User: The target is an endonuclease domain-containing protein from Polymorphobacter, and the binder is an 88-residue minibinder.

Target sequence: MRNDPTKPEAVLWSHLRASQTGYKFRRQSVIEPYIVDFFCPLVGLVVELDGATHRAEQDIRRDDDLLQKGFKVLRFGNAEVSADIDRVLDAIFVTARAMPPRFGPLPHPPAPSPEWEGGQ

Starting binder: MIRAFEFGNYIFYVEPLKDADGNVDSFSVMVYSPGGELIDQGFYDPKKGKIDWNKGADEDKEIKKIIKKFIKENKKEIEELAEEVKKQ

Here is the predicted structure of the unmutated complex.
Amino acid sequence: MRNDPTKPEAVLWSHLRASQTGYKFRRQSVIEPYIVDFFCPLVGLVVELDGATHRAEQDIRRDDDLLQKGFKVLRFGNAEVSADIDRVLDAIFVTARAMPPRFGPLPHPPAPSPEWEGGQ
Amino acid sequence: MIRAFEFGNYIFYVEPLKDADGNVDSFSVMVYSPGGELIDQGFYDPKKGKIDWNKGADEDKEIKKIIKKFIKENKKEIEELAEEVKKQ
């Protein structure tokens, strides 16, 4: 099957693309130099599904680099998605709702990020 | 690279999005009202000539007219922004 190694990815995508929460995602989106599994451009939320093996040290550097670029990363194991998709979706959308839009004038921001440049 | 456009007292923020092959295949578009409220965000596909909105901004007739006019009048500049991003 074409989606066998990423069946949890296909399941998650089917729910993300069908969602009417006001947070649309792109699949396999480029945030140079990375290709991320899912990306919500409104708030800068990246969702990654970890396959069989990940080196935790490289994941930390990748996530930190993405954070420095203004993107937050949520990581889920494939087993988590298979076991409880509703919990995964809830975590994603609760997180997205807590994040400001990436561009433009903001309402009063939540706790400030020192690196936020929307007011310049 | 993002670009802000002032149009009809609205503000549109347009960001080109690359696919895995390095081509710009869509744009993230955010539209803000004259009062500074975020109206919507969506994905603009230049081949289809329309935006797939998160909240259905084009269901409001007044907003739909503004969006349609914005795309028509700024299509060239939006495409030029994609070319700038590809050269980086």
């Amino acid at each position: 099957m074409r989606n066998d190694p990423t069946k949890p990815e296909a399941v998650l995508w089917s729910h993300l693309r069908a969602s009417q929460t006001g947070y649309k995602f792109r699949r396999q989106s480029v945030i140079e130099p990375y290709i991320v599994d899912f990306f919500c451009p409104l708030v800068g939320l990246v969702v990654e599904l970890d396959g069989a093996t990940h080196r935790a040290e490289q994941d930390i550097r990748r996530d930190d680099d993405l954070l420095q670029k203004g993107f937050k990363v949520l990581r889920f194991g494939n087993a988590e998605v298979s076991a409880d998709i509703d919990r995964v979706l809830d975590a994603i959308f609760v997180t997205a709702r807590a994040m400001p839009p990436r561009f433009g004038p903001l309402p009063h921001p939540p706790a400030p990020s020192p690196e936020w440049e929307g007011g310049q | 690279m993002i670009r802000a456009f002032e149009f009809g007292n609205y503000i549109f923020y347009v960001e080109p999005l690359k696919d895995a092959d390095g081509n710009v295949d869509s744009f993230s578009v955010m539209v803000y009202s004259p009062g500074g409220e975020l109206i919507d965000q969506g994905f603009y596909d230049p081949k289809k000539g329309k935006i797939d909105w998160n909240k259905g901004a084009d269901e409001d007739k007044e907003i739909k007219k503004i969006i349609k006019k914005f795309i028509k009048e700024n299509k060239k500049e939006i495409e030029e922004l994609a070319e700038e991003v590809k050269k980086q």

How does this design sit on the target?

Reply: Its strands lie across two target stretches, one around K24 and R26 and another from P101 to P105, and also cover the target's P41 and L42. The contacts mix salt bridges, hydrogen bonds and nonpolar packing. All structures and effects here are computational predictions, scored at the interface rather than measured. Each candidate is compared with the incumbent, the best design so far.

User: What does E to D at position 15 do?

Reply: The candidate ranks lower. The binder's E15, on strand 2, forms a salt bridge with target R102 and packs against F103. Aspartate keeps the charge but is one carbon shorter, so it may not reach as well. No reliable pose emerges to check this.

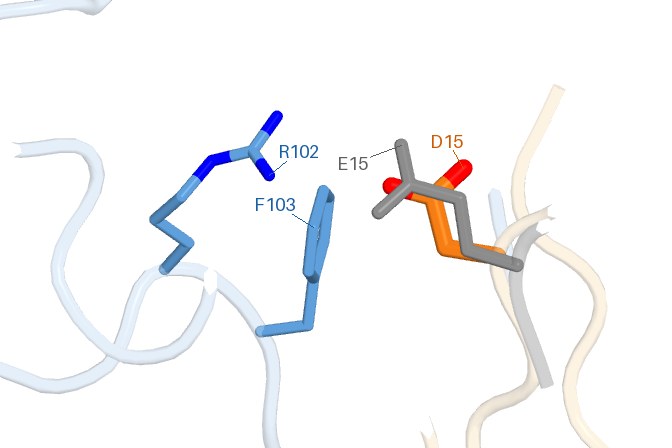
E to D at position 15 beside target R102 and F103, with the old side chain gray, the new one orange and target residues blue. Here and below, any dashes link polar atoms that lie close in one sampled model; the text goes by what most predictions agree on, which may be fewer bonds.

User: And L to R at position 17?

Reply: Predicted affinity decreases sharply. L17, also on strand 2, rests against the target's R26. The variant's placement is uncertain, but putting one arginine beside another plausibly trades packing for repulsion.

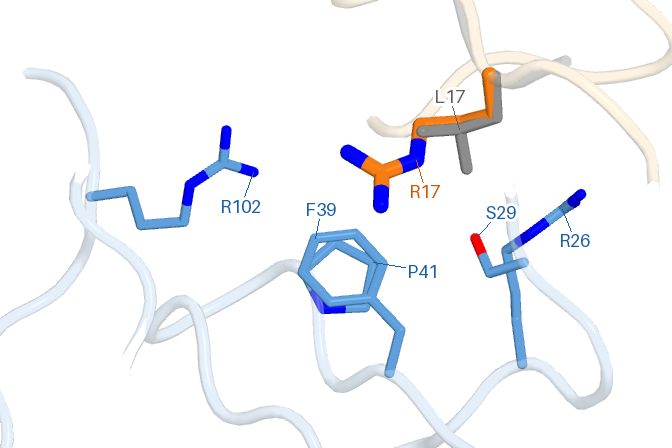
L to R at position 17, overlaid on the incumbent's pose, near target R26, F39, P41 and R102.

User: What about E to Q at position 15?

Reply: It ranks far lower. Glutamine has glutamate's length but no charge for a salt bridge with target R102. Again there is no trustworthy pose, though the two mutations here suggest that both charge and reach matter.

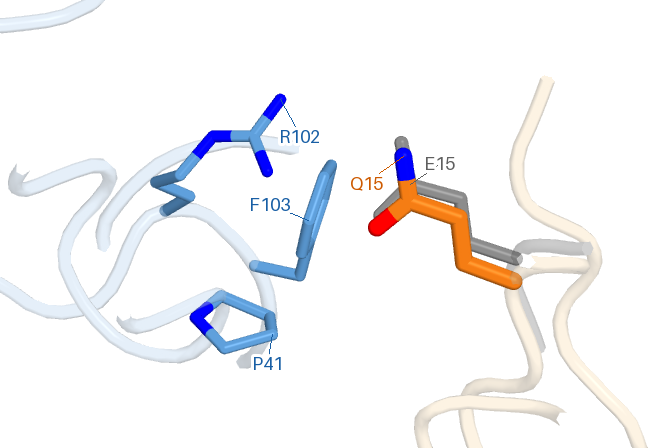
E to Q at position 15, with target P41, R102 and F103.

User: How does D to W at position 25 fare?

Reply: The predicted effect is strongly negative. D25, on strand 3, forms a salt bridge with target R26. Tryptophan removes the charge and adds bulk, and with the complex left unresolved, either could be responsible.

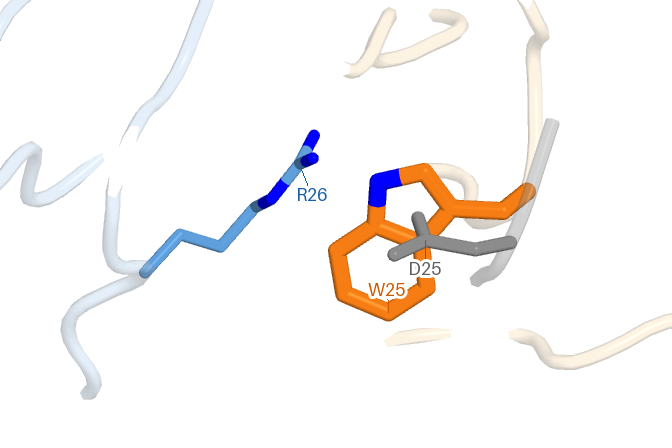
D to W at position 25, beside target R26.

User: And Y to W at position 32?

Reply: Predicted affinity increases greatly, and this candidate becomes the incumbent. Y32, on strand 3, packs against target F103, G104 and P105 and hydrogen-bonds to the F103 backbone. W32 does all of that and also reaches P101. The broader ring probably covers this proline-rich loop better, outweighing the loss of packing between binder E15 and F103.

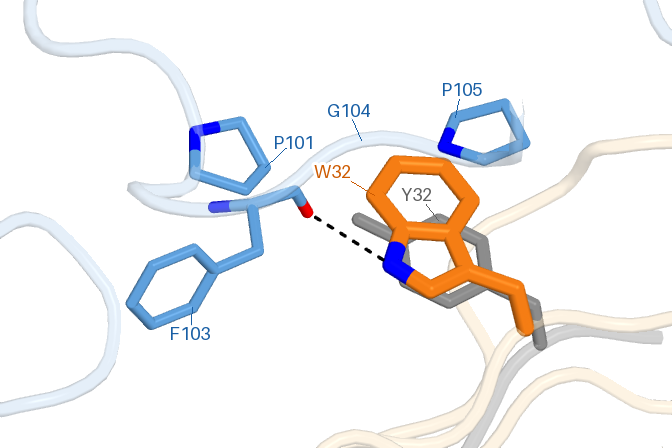
Y to W at position 32, with target P101, F103, G104 and P105.

User: With W32 in place, what does Q to H at position 41 do?

Reply: It is inferior by the score. The binder's Q41, on strand 4, lies against target L42. Histidine touches both L42 and the target's P41, and other packing appears nearby, but binder K18 loses its backbone hydrogen bond with target V30. That loss may offset the additions.

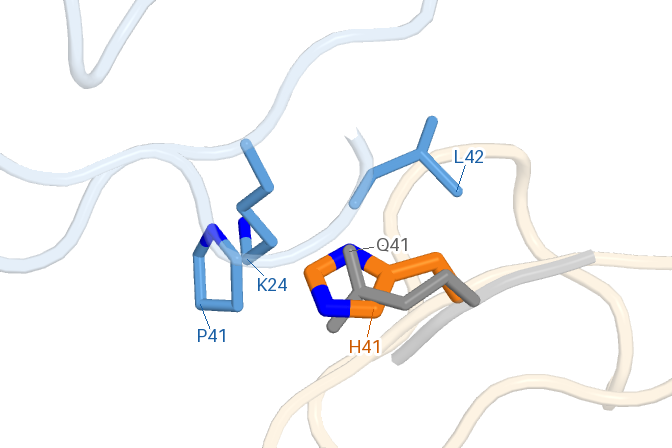
Q to H at position 41, with target K24, P41 and L42.

User: What about Q to Y at position 41?

Reply: This mutation is predicted to diminish binding. Tyrosine keeps the contact with target L42, packs against K24 and hydrogen-bonds to its backbone, while binder F43 gains contact with target F25. These added contacts do not explain the decline.

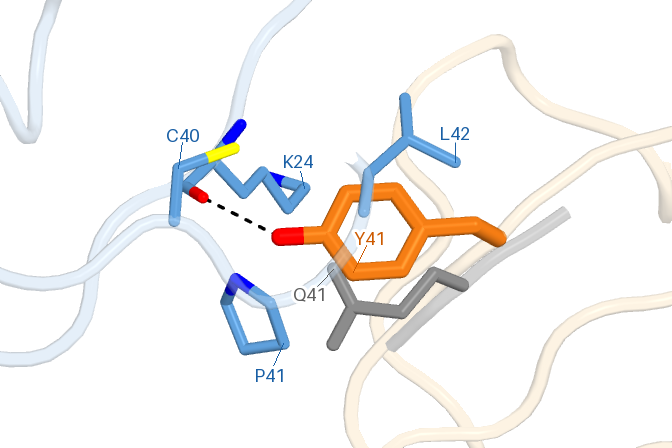
Q to Y at position 41, with target K24, C40, P41 and L42.

User: And Q to F at position 41?

Reply: It also ranks lower. Phenylalanine packs against target P41 and L42, while binder D52 loses its packing on target K24. No lost contact is common to the three ring substitutions, so perhaps flexible glutamine simply fits better than a rigid ring. Q41 stays.

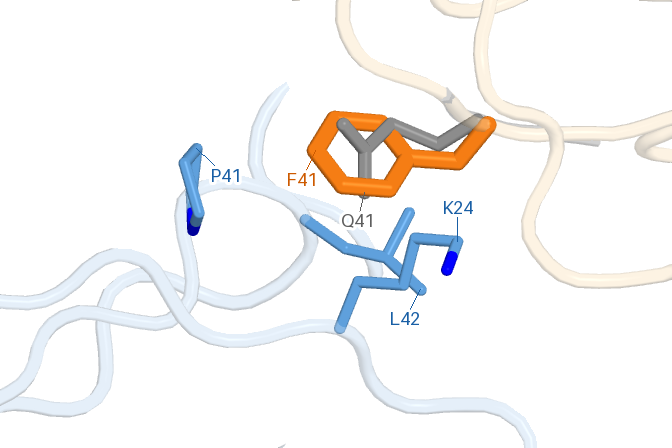
Q to F at position 41, with target K24, P41 and L42.

User: What happens with E to D at position 6?

Reply: The predicted effect is negative. Neither residue makes a lasting target contact from this spot on strand 1, so the interface offers no explanation. Aspartate is generally less suited to strands, which might play a part.

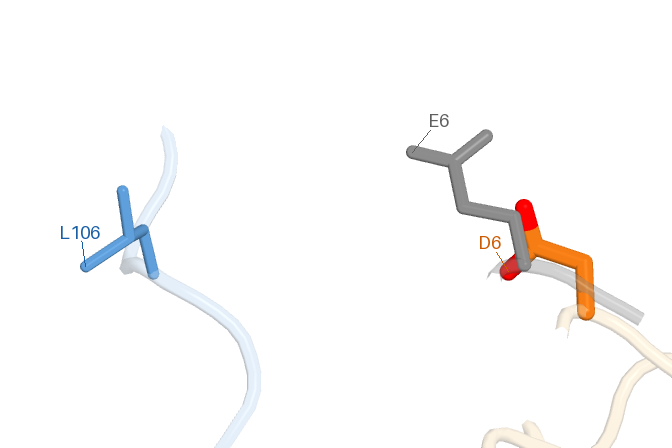
E to D at position 6, with target L106.

User: And I to E at position 2?

Reply: The ranking is essentially unchanged, so the incumbent stays. Both side chains pack against target F103 from a binder loop, and binder E15 regains its F103 contact. This position seems to tolerate a charge, perhaps because glutamate's carbon stem can still meet the ring.

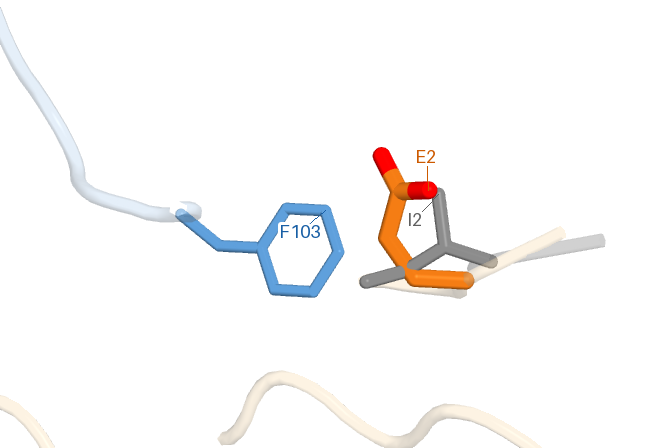
I to E at position 2, beside target F103.

User: How about A to Y at position 20?

Reply: It is far inferior by the score. A20 sits in a binder loop and only grazes target Q28, V30 and I35. Tyrosine packs against I35, but the backbone hydrogen bond from binder K18 to target V30 disappears, as does binder D52's packing on K24. The large ring probably disturbs the surrounding fit.

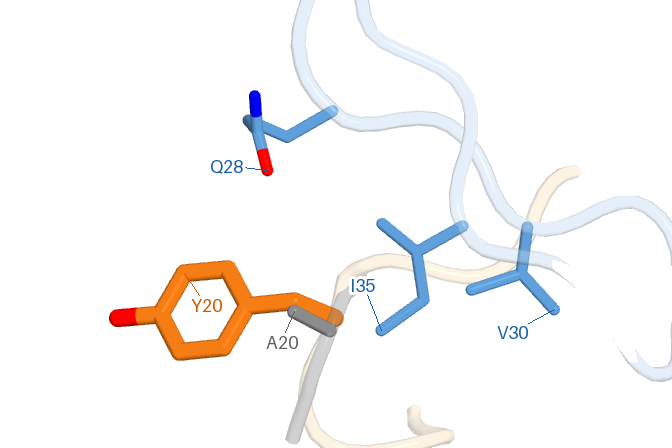
A to Y at position 20, with target Q28, V30 and I35.

User: What does I to V at position 2 do?

Reply: It is predicted to boost binding, and the incumbent now carries V2 along with W32. Valine packs against target F103 just as isoleucine does. The smaller side chain may fit more comfortably, but the contacts reveal no clear cause.

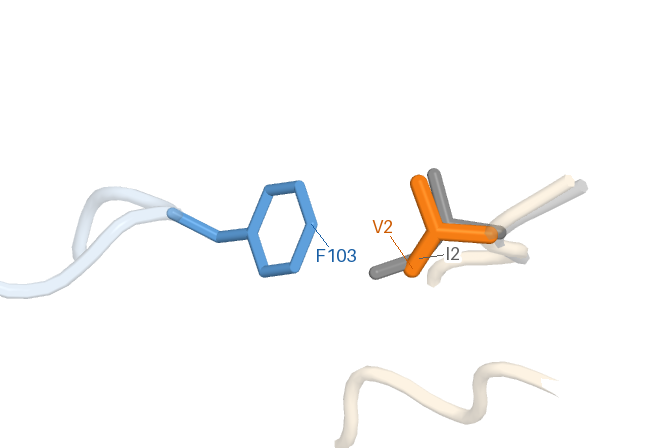
I to V at position 2, beside target F103.

User: And K to S at position 87?

Reply: The predicted effect is neutral, and K87 is retained. This position lies on the binder's helix, where neither lysine nor serine makes steady contact with the target.

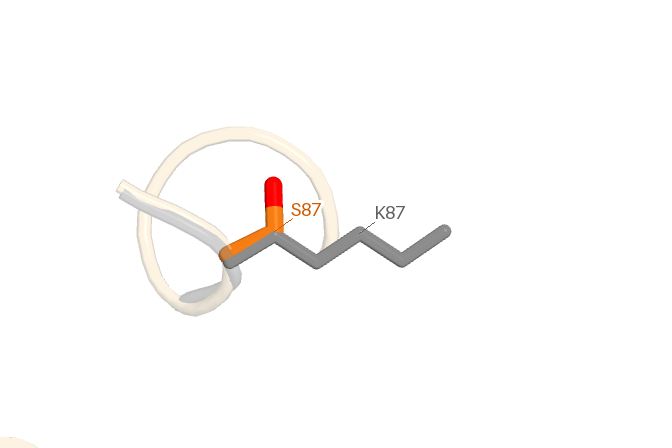
K to S at position 87, with no target residue close enough to be drawn.

User: What about D to S at position 52?

Reply: Predicted affinity decreases. In the incumbent, D52 on strand 5 packs against target K24. Serine hydrogen-bonds to that lysine instead, while binder N54 loses its hydrogen bond to the K24 backbone. That loss, along with the removal of a negative charge near the lysine, may outweigh the new bond.

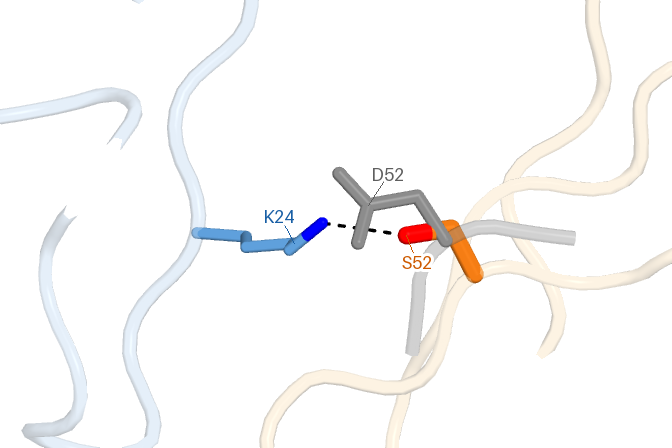
D to S at position 52, beside target K24.

User: How does M to K at position 30 fare?

Reply: It ranks much lower. In the incumbent, M30 on strand 3 packs against target L42, P101 and F103. Lysine keeps only L42 of these and hydrogen-bonds to the target's P41 backbone, while bringing a positive charge close to R102. The binder shifts, and its N54 loses the bond to target K24, although D52 gains a salt bridge there. Lost packing and repulsion probably both contribute.

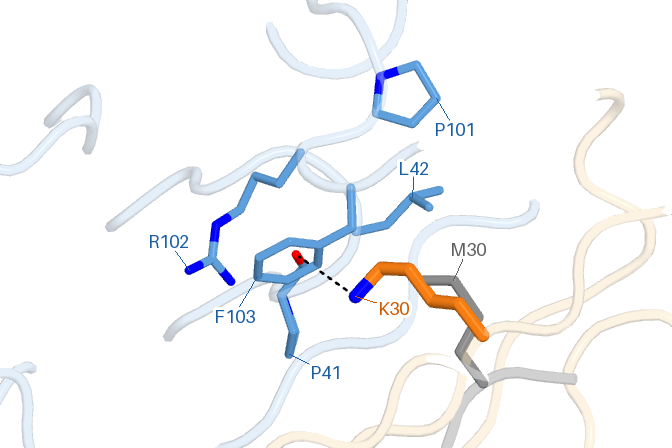
M to K at position 30, with target P41, L42, P101, R102 and F103.

User: And M to I at position 30?

Reply: This mutation is predicted to diminish binding. Isoleucine is nonpolar, yet it touches only target L42. The pose shifts, and despite new contacts with target K24 and L42, binder K18 and N54 lose hydrogen bonds to the backbones of V30 and K24. Methionine seems to suit this spot because it is uncharged and long enough to span from L42 to P101 and F103.

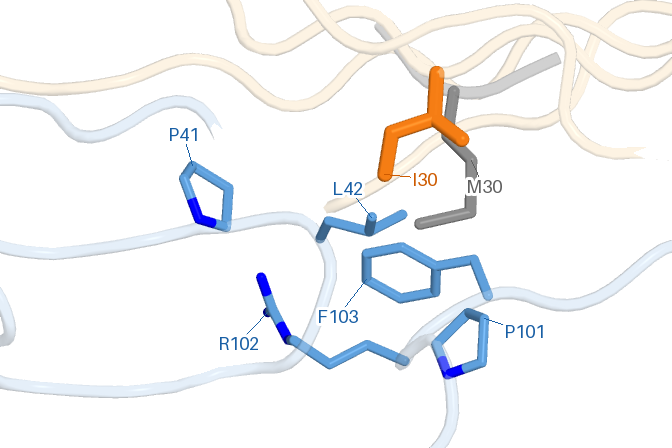
M to I at position 30, with target P41, L42, P101, R102 and F103.

User: Which design is best overall?

Reply: It is the one combining Y to W at position 32 with I to V at position 2. It ranks far higher than the start, and its interface is predicted with confidence.

Final binder: MVRAFEFGNYIFYVEPLKDADGNVDSFSVMVWSPGGELIDQGFYDPKKGKIDWNKGADEDKEIKKIIKKFIKENKKEIEELAEEVKKQ

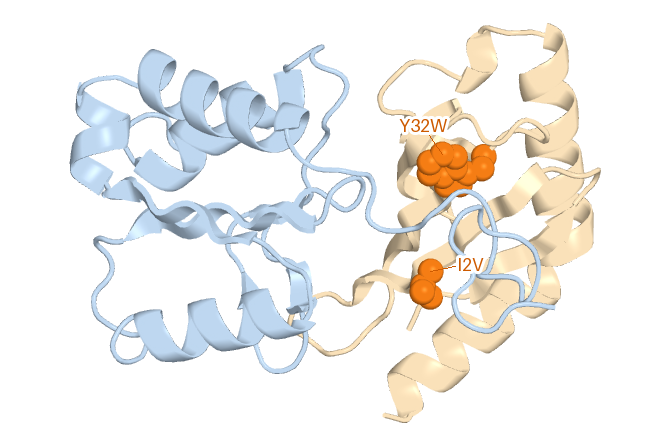
The whole final complex, with the target pale blue, the binder pale orange and the side chains that differ from the start as orange spheres.

User: What does this target want from a binder?

Reply: The predictions favor broad nonpolar coverage of the target's P101 to P105 loop. That means tryptophan at binder position 32, a long uncharged methionine at 30, and valine at 2 against F103. Around the target's basic residues, they favor glutamate at 15 for R102, aspartate at 25 and leucine at 17 for R26, and aspartate at 52 beside K24.

Binder Y13, K18, S26, S28, F43 and N54 also carry the modelled interface, though no candidate varies them. The backbone hydrogen bonds of K18 and N54 look worth preserving, since several lower-ranking candidates lose them.

The predictions argue against positive charges near the target's arginines, against shortening the acid at 15, and against removing the charge at 15, 25 or 52. They also favor alanine over a bulky ring at 20 and glutamine over rings at 41, even where the ring adds contacts.